The target was the sulfur oxidation protein SoxY: MAATQPALPELIARLTDGAVPVRGRITLEIPALVENGNSVDTRIVVECPMTEADHVRWIHLIAEKNPFPDMARFHLGPRSGRAEVATTLRLATSQKVTAVAALSTGSYLMSDADVVVTLSACIDGG

The starting binder was this nanobody, numbered sequentially along its chain: DVQLVESGGGLVQAGGSLRVSCAASGRTEAIYYMGWFRQAPGKEREFVAAIILSDGSTYYADSVKGRFTISRDSAKNTVYLQMNSLKPEDTAVYYCAALDTIVTNPRRAKERINYWGQGTQVTVSS

Predicted structure:
């Protein structure tokens, strides 16, 4: 069955070791509507000074309706400069895309966006 | 492929009111965000107000909150900025902006705006 993988709340809980992530300090930038889900330009920005005491450790991107929902992972540290990543995603269908970030202070951040795909990606979602 | 046309600017006395409007045409179905920015002489263009077209959520700069109201018509192709209790420091060229990219913090959207209008002058005399 296509739903053998965990649901979105369980995926998030695994990443955050059960902690509830906070909204507001993480910005997800992603097209609202795409005609082709095979190359969706995505950017994540975190409000963080990127010092030894206070920096982003990682950012994960999740698309729960993809066959592999935890689809992009970025490791950062205080020498990364800006707390910002850019990538292209493959979205199997219209769905919520979730960004989760871990801070060196032990906090977790999240943001999400509903993306419309007007033509289905040919990979696994078509 | 999106065109934005502002109207309604003018000269008004301090304490007065003015309504500016922005009509969008072209590929409007892709628009996620419409908003207003302003630029006073010698200053950078700054955020004023925004509305998310999918759910009607509104956002305001602290300097205008409580005095300005952004709204849209039922056709979703025109947005308005009602400016009340105007002050001389509100004098600026007001630009309509639109974005076809979700930015989950709309106050951060300036660097991502991909459609701008020509601007309309608002002058507030003391």
């Amino acid at each position: 069955m296509a739903a053998t993988q965990p649901a979105l709340p369980e995926l998030i809980a695994r990443l955050t070791d059960g902690a509830v992530p906070v909204r507001g300090r993480i910005t997800l930038e992603i097209p609202a509507l795409v005609e082709n889900g095979n190359s969706v330009d995505t950017r994540i920005v975190v409000e963080c000074p990127m010092t030894e005491a206070d920096h982003v450790r990682w950012i994960h991107l999740i698309a729960e309706k993809n066959p592999f929902p935890d689809m992009a992972r970025f490791h950062l540290g205080p020498r990364s400069g800006r707390a910002e990543v850019a990538t292209t995603l493959r979205l199997a269908t219209s769905q919520k895309v979730t960004a989760v970030a871990a801070l060196s202070t032990g906090s977790y951040l999240m943001s999400d966006a509903d993306v419309v795909v007007t033509l289905s990606a040919c990979i696994d979602g078509g | 492929d999106v065109q934005l046309v502002e109207s309604g600017g003018g000269l008004v006395q301090a304490g007065g009111s003015l309504r500016v409007s922005c009509a969008a045409s072209g590929r409007t179905e892709a628009i996620y965000y419409m908003g207003w920015f302003r630029q006073a002489p010698g200053k950078e263009r700054e955020f004023v107000a925004a509305i998310i077209l999918s759910d009607g959520s509104t956002y305001y700069a602290d300097s205008v909150k409580g005095r300005f109201t952004i709204s849209r018509d039922s056709a979703k192709n025109t947005v308005y900025l009602q400016m009340n209790s105007l002050k001389p420091e509100d004098t600026a060229v007001y630009y309509c902006a639109a974005l076809d990219t979700i930015v989950t913090n709309p106050r951060r959207a300036k660097e991502r705006i991909n459609y701008w209008g020509q601007g309309t002058q608002v002058t507030v005399s003391s």

All structures and outcomes here were computed, with effects judged by comparing predicted interfaces, and none was measured.

Arg107Asp and Lys110Gln together likely made the nanobody a far tighter binder than the starting design. Both positions lay in CDR3, and neither kept a steady contact with the target before or after mutation, so direct contacts did not explain the gain. The pair removed two positive charges and added a negative one, which may have suited the loop's conformation or its longer-range electrostatics. Both mutations were carried forward, and this variant became the incumbent.

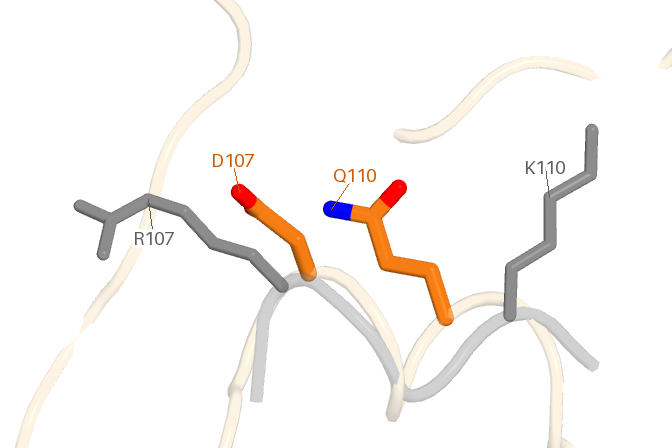
Arg107Asp and Lys110Gln, with old side chains in gray and new ones in orange; target residues, blue in close-ups, were too distant to draw here. The close-ups each come from a single predicted structure, whose polar contacts are dashed; the description keeps to bonds found in a majority of the models.

Following Asp100Leu and Gln110Glu, both in CDR3, the modelled complex showed severely impaired binding. In the incumbent, Asp100 had formed a backbone-to-backbone hydrogen bond with target Ala32, while Gln110 had no lasting contact. The variant could not be placed reliably on the target. Leucine can offer the same backbone bond, so any harm it did may have come through the shape of the loop, although the added charge at 110 could also have contributed.

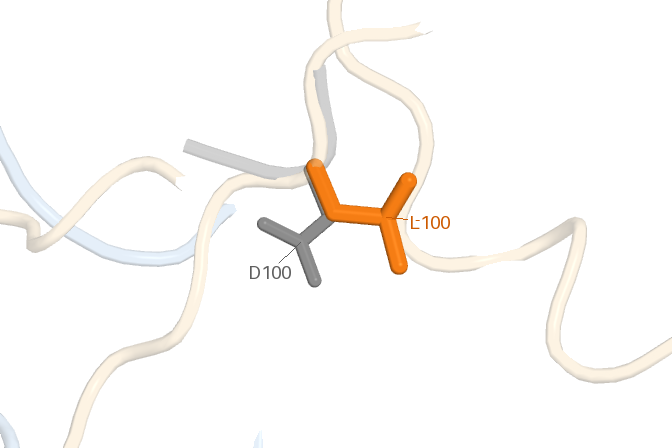
Asp100Leu, laid onto the incumbent's pose, with no target residue near enough to draw.

Bearing Glu29Gln in CDR1 and Thr104Ile in CDR3, the binder was predicted to bind much less strongly than the incumbent. Binder Glu29 had rested against target Leu28's more distant neighbor along the chain, the loop residue Leu33. Thr104 had packed against target Leu28 and hydrogen-bonded both to its backbone and to target Ser111. Isoleucine keeps threonine's branching but replaces the hydroxyl with a larger nonpolar group, a plausible reason why no dependable binding mode emerged. The share owed to Glu29Gln remained unknown.

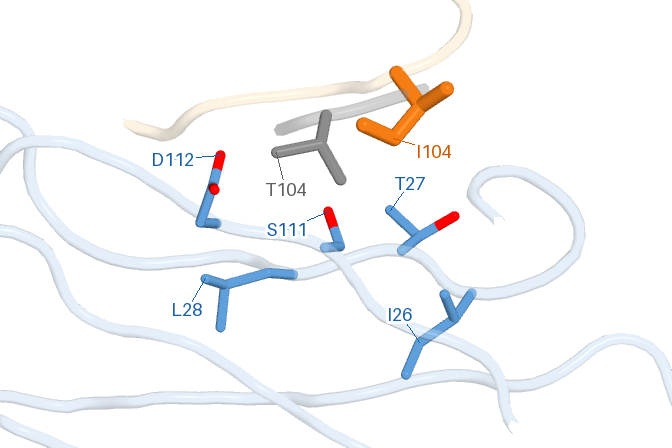
Thr104Ile on the incumbent's pose, beside target Thr27, Leu28 and Ser111.

Tyr32Val in CDR1, with Thr101Ala in CDR3, was likely a major setback. Tyr32 had only grazed target Ala32 in the incumbent, whereas Thr101 had lain against target Glu29 and Ile30. Both replacements were smaller and may have left too little surface against this stretch of the target, but the variant's placement was too uncertain to confirm that.

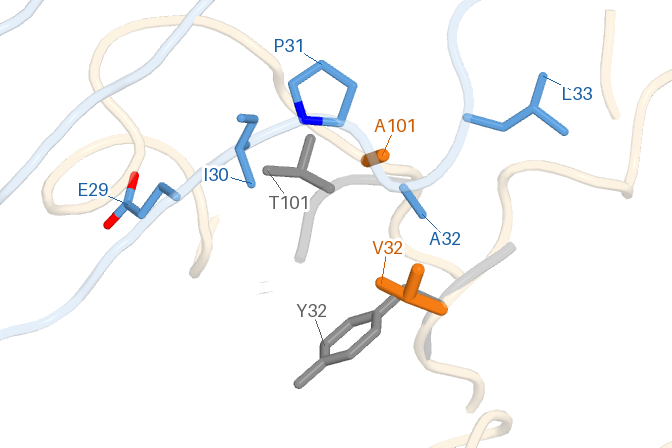
Thr101Ala and Tyr32Val, overlaid on the incumbent's pose along target Glu29 to Leu33.

With Tyr32Met and Arg112Tyr in place, the binder appeared to underperform the incumbent badly, and the prediction settled on no clear pose. Tyr32 had contributed only its light touch, but Arg112 in CDR3 had formed a salt bridge with target Glu29 while sitting near the like charge of target Arg43. A neutral tyrosine would remove attraction and repulsion alike. The attraction may have mattered more, though the change at 32 confounded that reading.

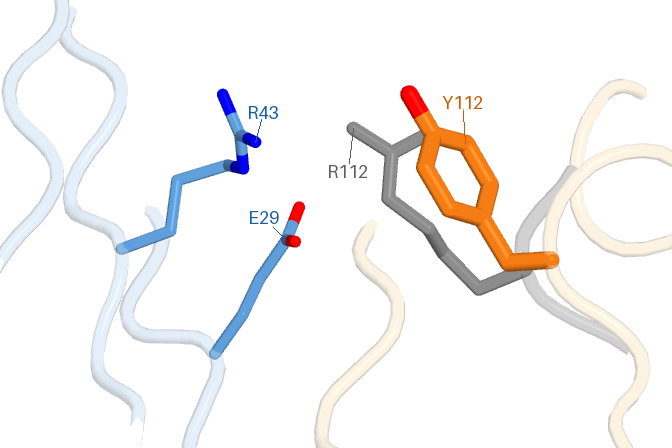
Arg112Tyr on the incumbent's pose, with target Glu29 and Arg43.

Ile102Thr and Thr104Glu likely made the nanobody a far looser binder than the incumbent. Ile102, in CDR3, had paired its backbone with target Ile30 and set its side chain against target Ile30, Ala32 and Ala113. Threonine offered that nonpolar patch less hydrocarbon, while glutamate brought a long, charged side chain to where Thr104 had made short hydrogen bonds. Either could have accounted for the lack of a well-defined complex.

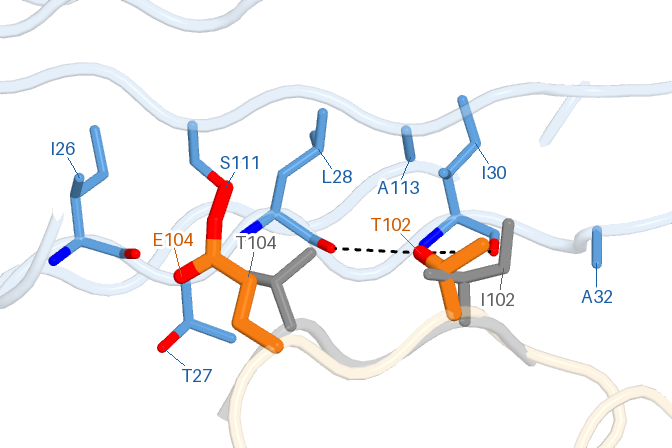
Ile102Thr and Thr104Glu, with target Leu28, Ile30, Ala32, Ser111 and Ala113.

After Ile102Leu and Arg108Ser, computed binding fell far below the incumbent's, leaving no trustworthy contacts to inspect. Arg108, in CDR3, had lain across target Thr27 and Val45 and formed a salt bridge with target Glu29, a surface that serine was probably too short to cover. Leucine preserved hydrophobicity at 102 but moved the branch point, which may have altered the fit. This pairing could not show whether leucine alone would be tolerated.

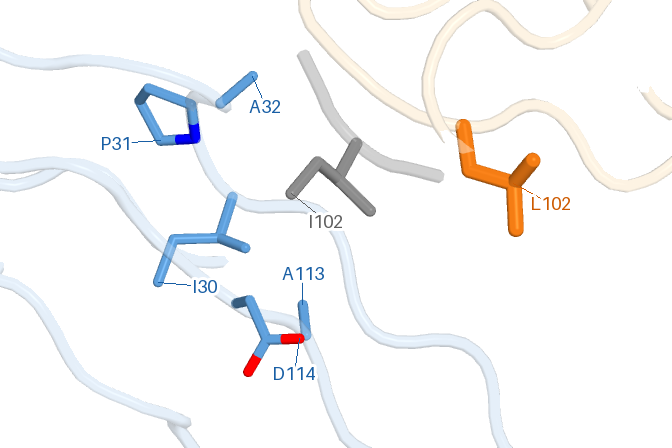
Ile102Leu, superimposed on the incumbent's pose near target Ile30, Ala32 and Ala113.

Carrying Thr101Leu and Arg112Ile, the binder was expected to hold the target much less strongly than the incumbent did. Both original residues had met target Glu29, Thr101 through packing and Arg112 through its salt bridge. No convincing pose was found for the variant. Surrounding a carboxylate with hydrocarbon while removing its charged partner is usually costly, and that may have happened here.

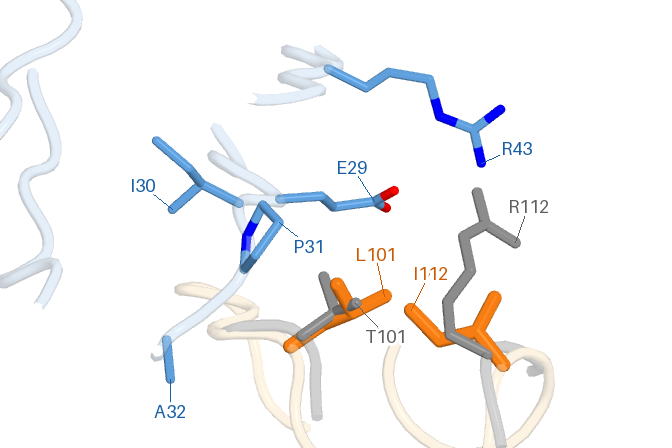
Thr101Leu and Arg112Ile, with target Glu29, Ile30 and Arg43.

Ile102Asp with Val103Pro was likely a large step back from the incumbent. Ile102 had occupied the nonpolar patch, and its CDR3 neighbor Val103 had leaned on target Glu29. Aspartate would bring a charge to that patch, while proline would remove a backbone amide hydrogen and constrain the segment that paired with the target strand. Both were credible causes of the variant's failure to dock with any certainty.

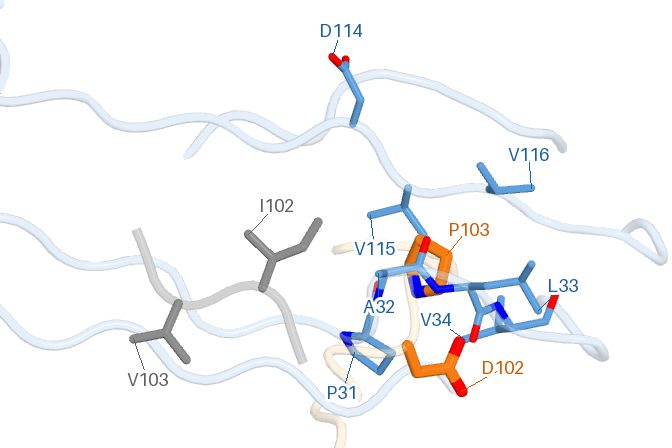
Ile102Asp and Val103Pro on the incumbent's pose, with target Pro31 to Val34 and Asp114 to Val116.

With Ile102Arg and Thr104Ile, the modelled binder fell far short of the incumbent and had no reliable orientation. The original residues had supplied a nonpolar side chain beside target Ile30 and a hydroxyl near target Leu28 and Ser111. The mutations reversed that pattern, putting charge at the first site and hydrocarbon at the second, which probably mismatched one or both.

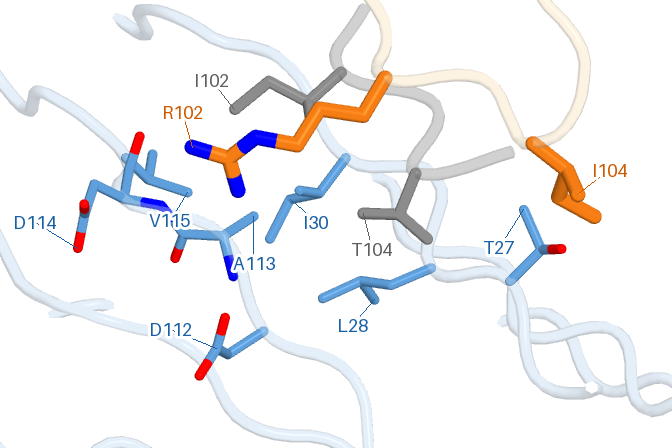
Thr104Ile and Ile102Arg, laid onto the incumbent's pose near target Leu28, Ile30 and Ala113.

Ala30Ile in CDR1 and Val103Ala in CDR3 likely produced a much looser binder than the incumbent. Binder Ala30 had just brushed target Ala32 and Leu33, so isoleucine may have crowded that loop. Alanine at 103 would have given up some of valine's packing against target Glu29. With the variant's position unresolved, added bulk at one site could not be distinguished from lost bulk at the other.

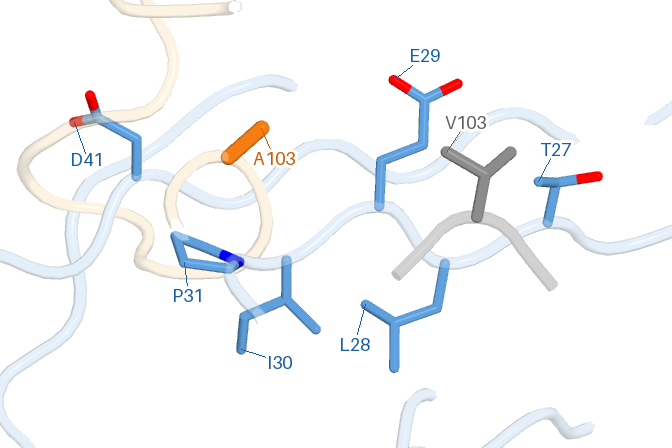
Val103Ala on the incumbent's pose, with target Thr27 to Pro31 and Asp41.

Following Arg108Ile and Arg112Phe, the complex showed sharply impaired binding in the prediction, with no settled arrangement. In the incumbent, both arginines had formed salt bridges with target Glu29. Their hydrophobic replacements could offer packing but no complementary charge, suggesting that this part of CDR3 needed to retain some basic or polar character.

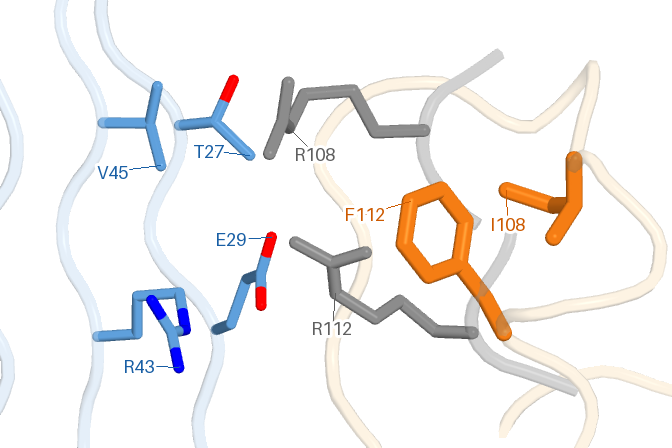
Arg112Phe and Arg108Ile, overlaid on the incumbent's pose with target Thr27, Glu29, Arg43 and Val45.

Bearing Thr104Ala and Arg108Asp, the binder was computed to bind far less strongly than the incumbent, and its pose became uncertain. Alanine could keep the backbone pairing with target Leu28, but not the hydrogen bonds of threonine's hydroxyl. Aspartate shortened the side chain that had covered target Thr27 and placed a negative charge near target Glu29. Lost hydrogen bonding, lost packing and repulsion were all possible contributors.

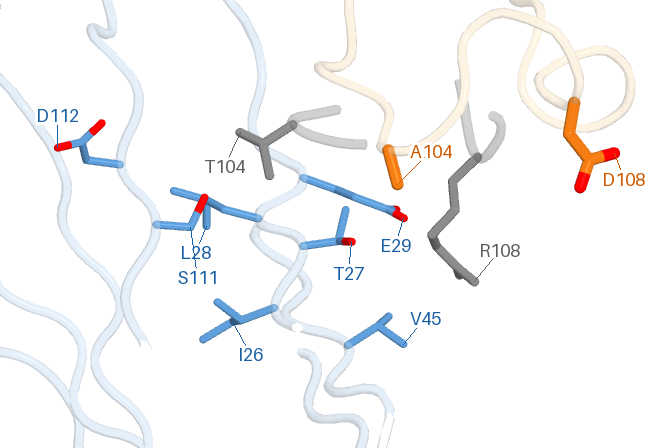
Thr104Ala and Arg108Asp on the incumbent's pose, with target Thr27, Leu28, Glu29, Val45 and Ser111.

Asp100Thr with Thr104Leu was likely a severe setback relative to the incumbent. These positions had held opposite ends of the backbone pairing, at target Ala32 and Leu28 respectively, and the variant yielded no credible complex. Like isoleucine, glutamate and alanine before it, leucine lacked a hydroxyl at 104. That shared loss pointed to a role for the group, though a second mutation had accompanied it each time.

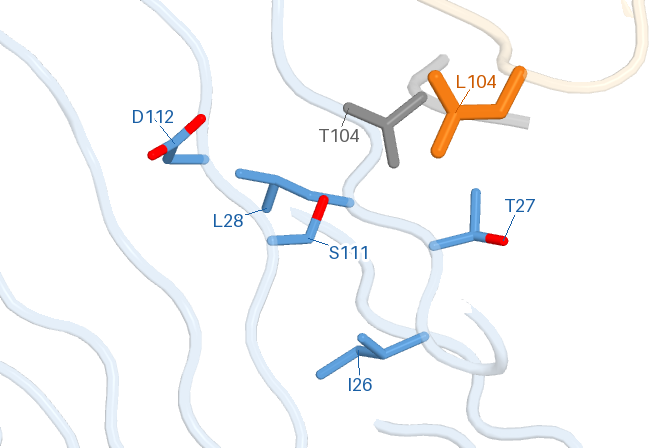
Thr104Leu, superimposed on the incumbent's pose beside target Thr27, Leu28 and Ser111.

With Ile102Met and Asn105His in CDR3, the binder appeared in the model to trail the incumbent by a wide margin. Methionine is nonpolar but longer and more flexible than isoleucine, and may have fitted less snugly among target Ile30, Ala32 and Ala113. Histidine introduced a ring where Asn105 had rested on target Thr27. The new contacts could not be established, so neither explanation took precedence.

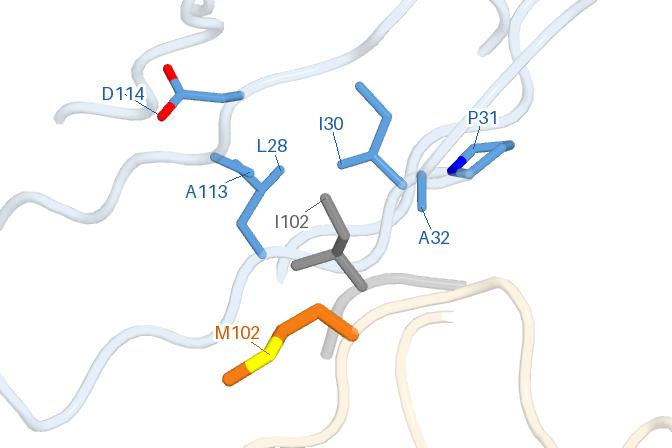
Ile102Met on the incumbent's pose, among target Ile30, Ala32 and Ala113.

Glu29Ser and Arg108Lys likely made the nanobody a tighter binder than the incumbent. Binder Ser29 only skimmed target Leu33, against which the glutamate had packed. Lys108 stayed against target Thr27 but lost arginine's contact with target Val45 and its salt bridge to target Glu29. These reduced contacts did not explain the gain, although they showed that the bridge from 108 was dispensable in this setting. Removing a charge beside target Leu33 may have helped, but neither mutation was tested alone. Both were kept in the new incumbent.

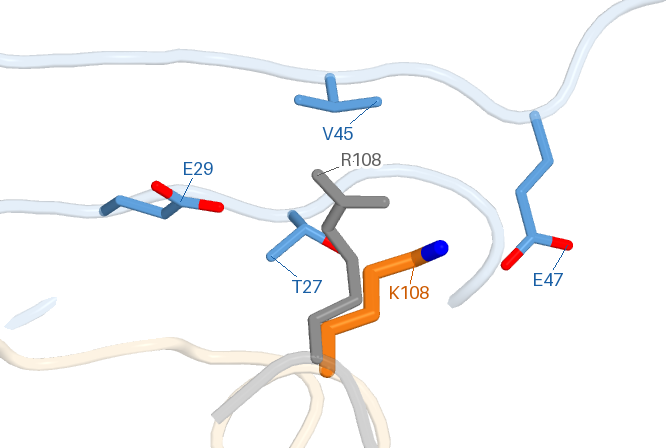
Arg108Lys, with target Thr27, Glu29, Val45 and Glu47.

Following Ile102Trp and Asn105Leu, predicted binding was greatly impaired relative to that new incumbent, and no pose could be trusted. Tryptophan may have been too bulky to sit against target Ile30, Ala32 and Ala113 while preserving the backbone pairing. Leucine, meanwhile, replaced a polar amide beside target Thr27 with hydrocarbon. Neither mutation was retained.

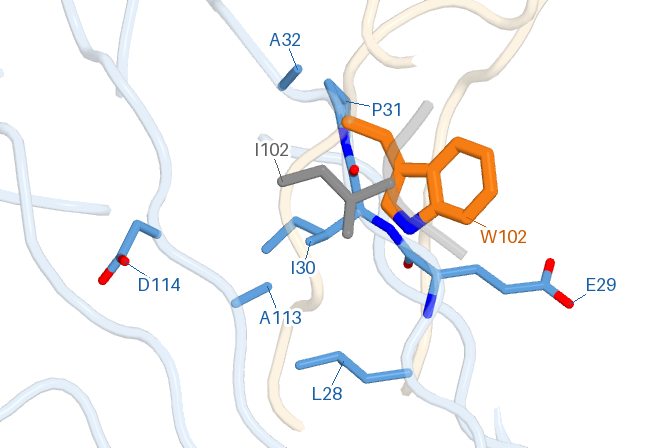
Ile102Trp, laid onto the incumbent's pose near target Ile30, Ala32 and Ala113.

The best design overall, predicted to bind far better than the start, carried Glu29Ser, Arg107Asp, Arg108Lys and Lys110Gln: DVQLVESGGGLVQAGGSLRVSCAASGRTSAIYYMGWFRQAPGKEREFVAAIILSDGSTYYADSVKGRFTISRDSAKNTVYLQMNSLKPEDTAVYYCAALDTIVTNPDKAQERINYWGQGTQVTVSS

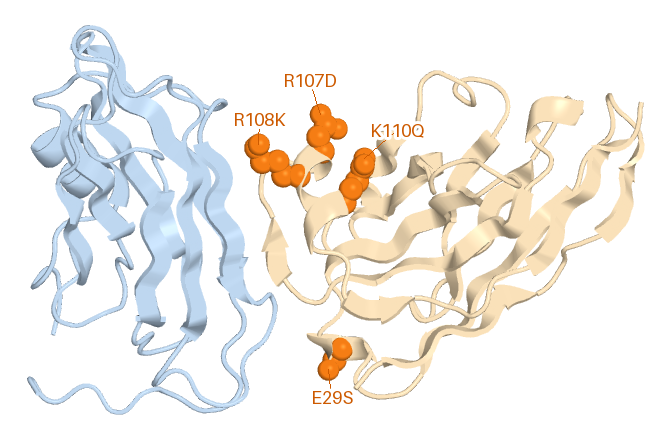
The whole final complex, with the target in pale blue, the binder in pale orange and side chains that differ from the start as orange spheres.

The predictions favored a binder that laid CDR3 along the target from Thr27 to Ala32. In the confidently modelled final interface, binder Asp100, Ile102 and Thr104 formed backbone hydrogen bonds with target Ala32, Ile30 and Leu28, respectively. The preferred side chains were a compact, branched hydrophobe at 102, specifically isoleucine, and a small hydroxyl-bearing residue at 104 within reach of target Ser111. Binder Thr101, Val103 and Asn105 supplied modestly sized side chains for packing along the same strand.

Around that core, the favored arrangement used long basic residues on the binder. Lys108 lay against target Thr27, and Arg112 bridged to target Glu29 despite the nearby target Arg43. In CDR1, Arg27, which was never mutated, bonded to the backbone of target Leu33 and formed a salt bridge with target Glu35.

The predictions argued against mutating binder positions 100 to 105, or giving up the positive charge at 108 or 112. Every variant that did so fared far worse, although all mutations came in pairs, so individual requirements remained inferences. The computed gains came from leaving that core intact, with a less positive pair at the noncontacting positions 107 and 110, and a small neutral residue at 29 alongside lysine at 108.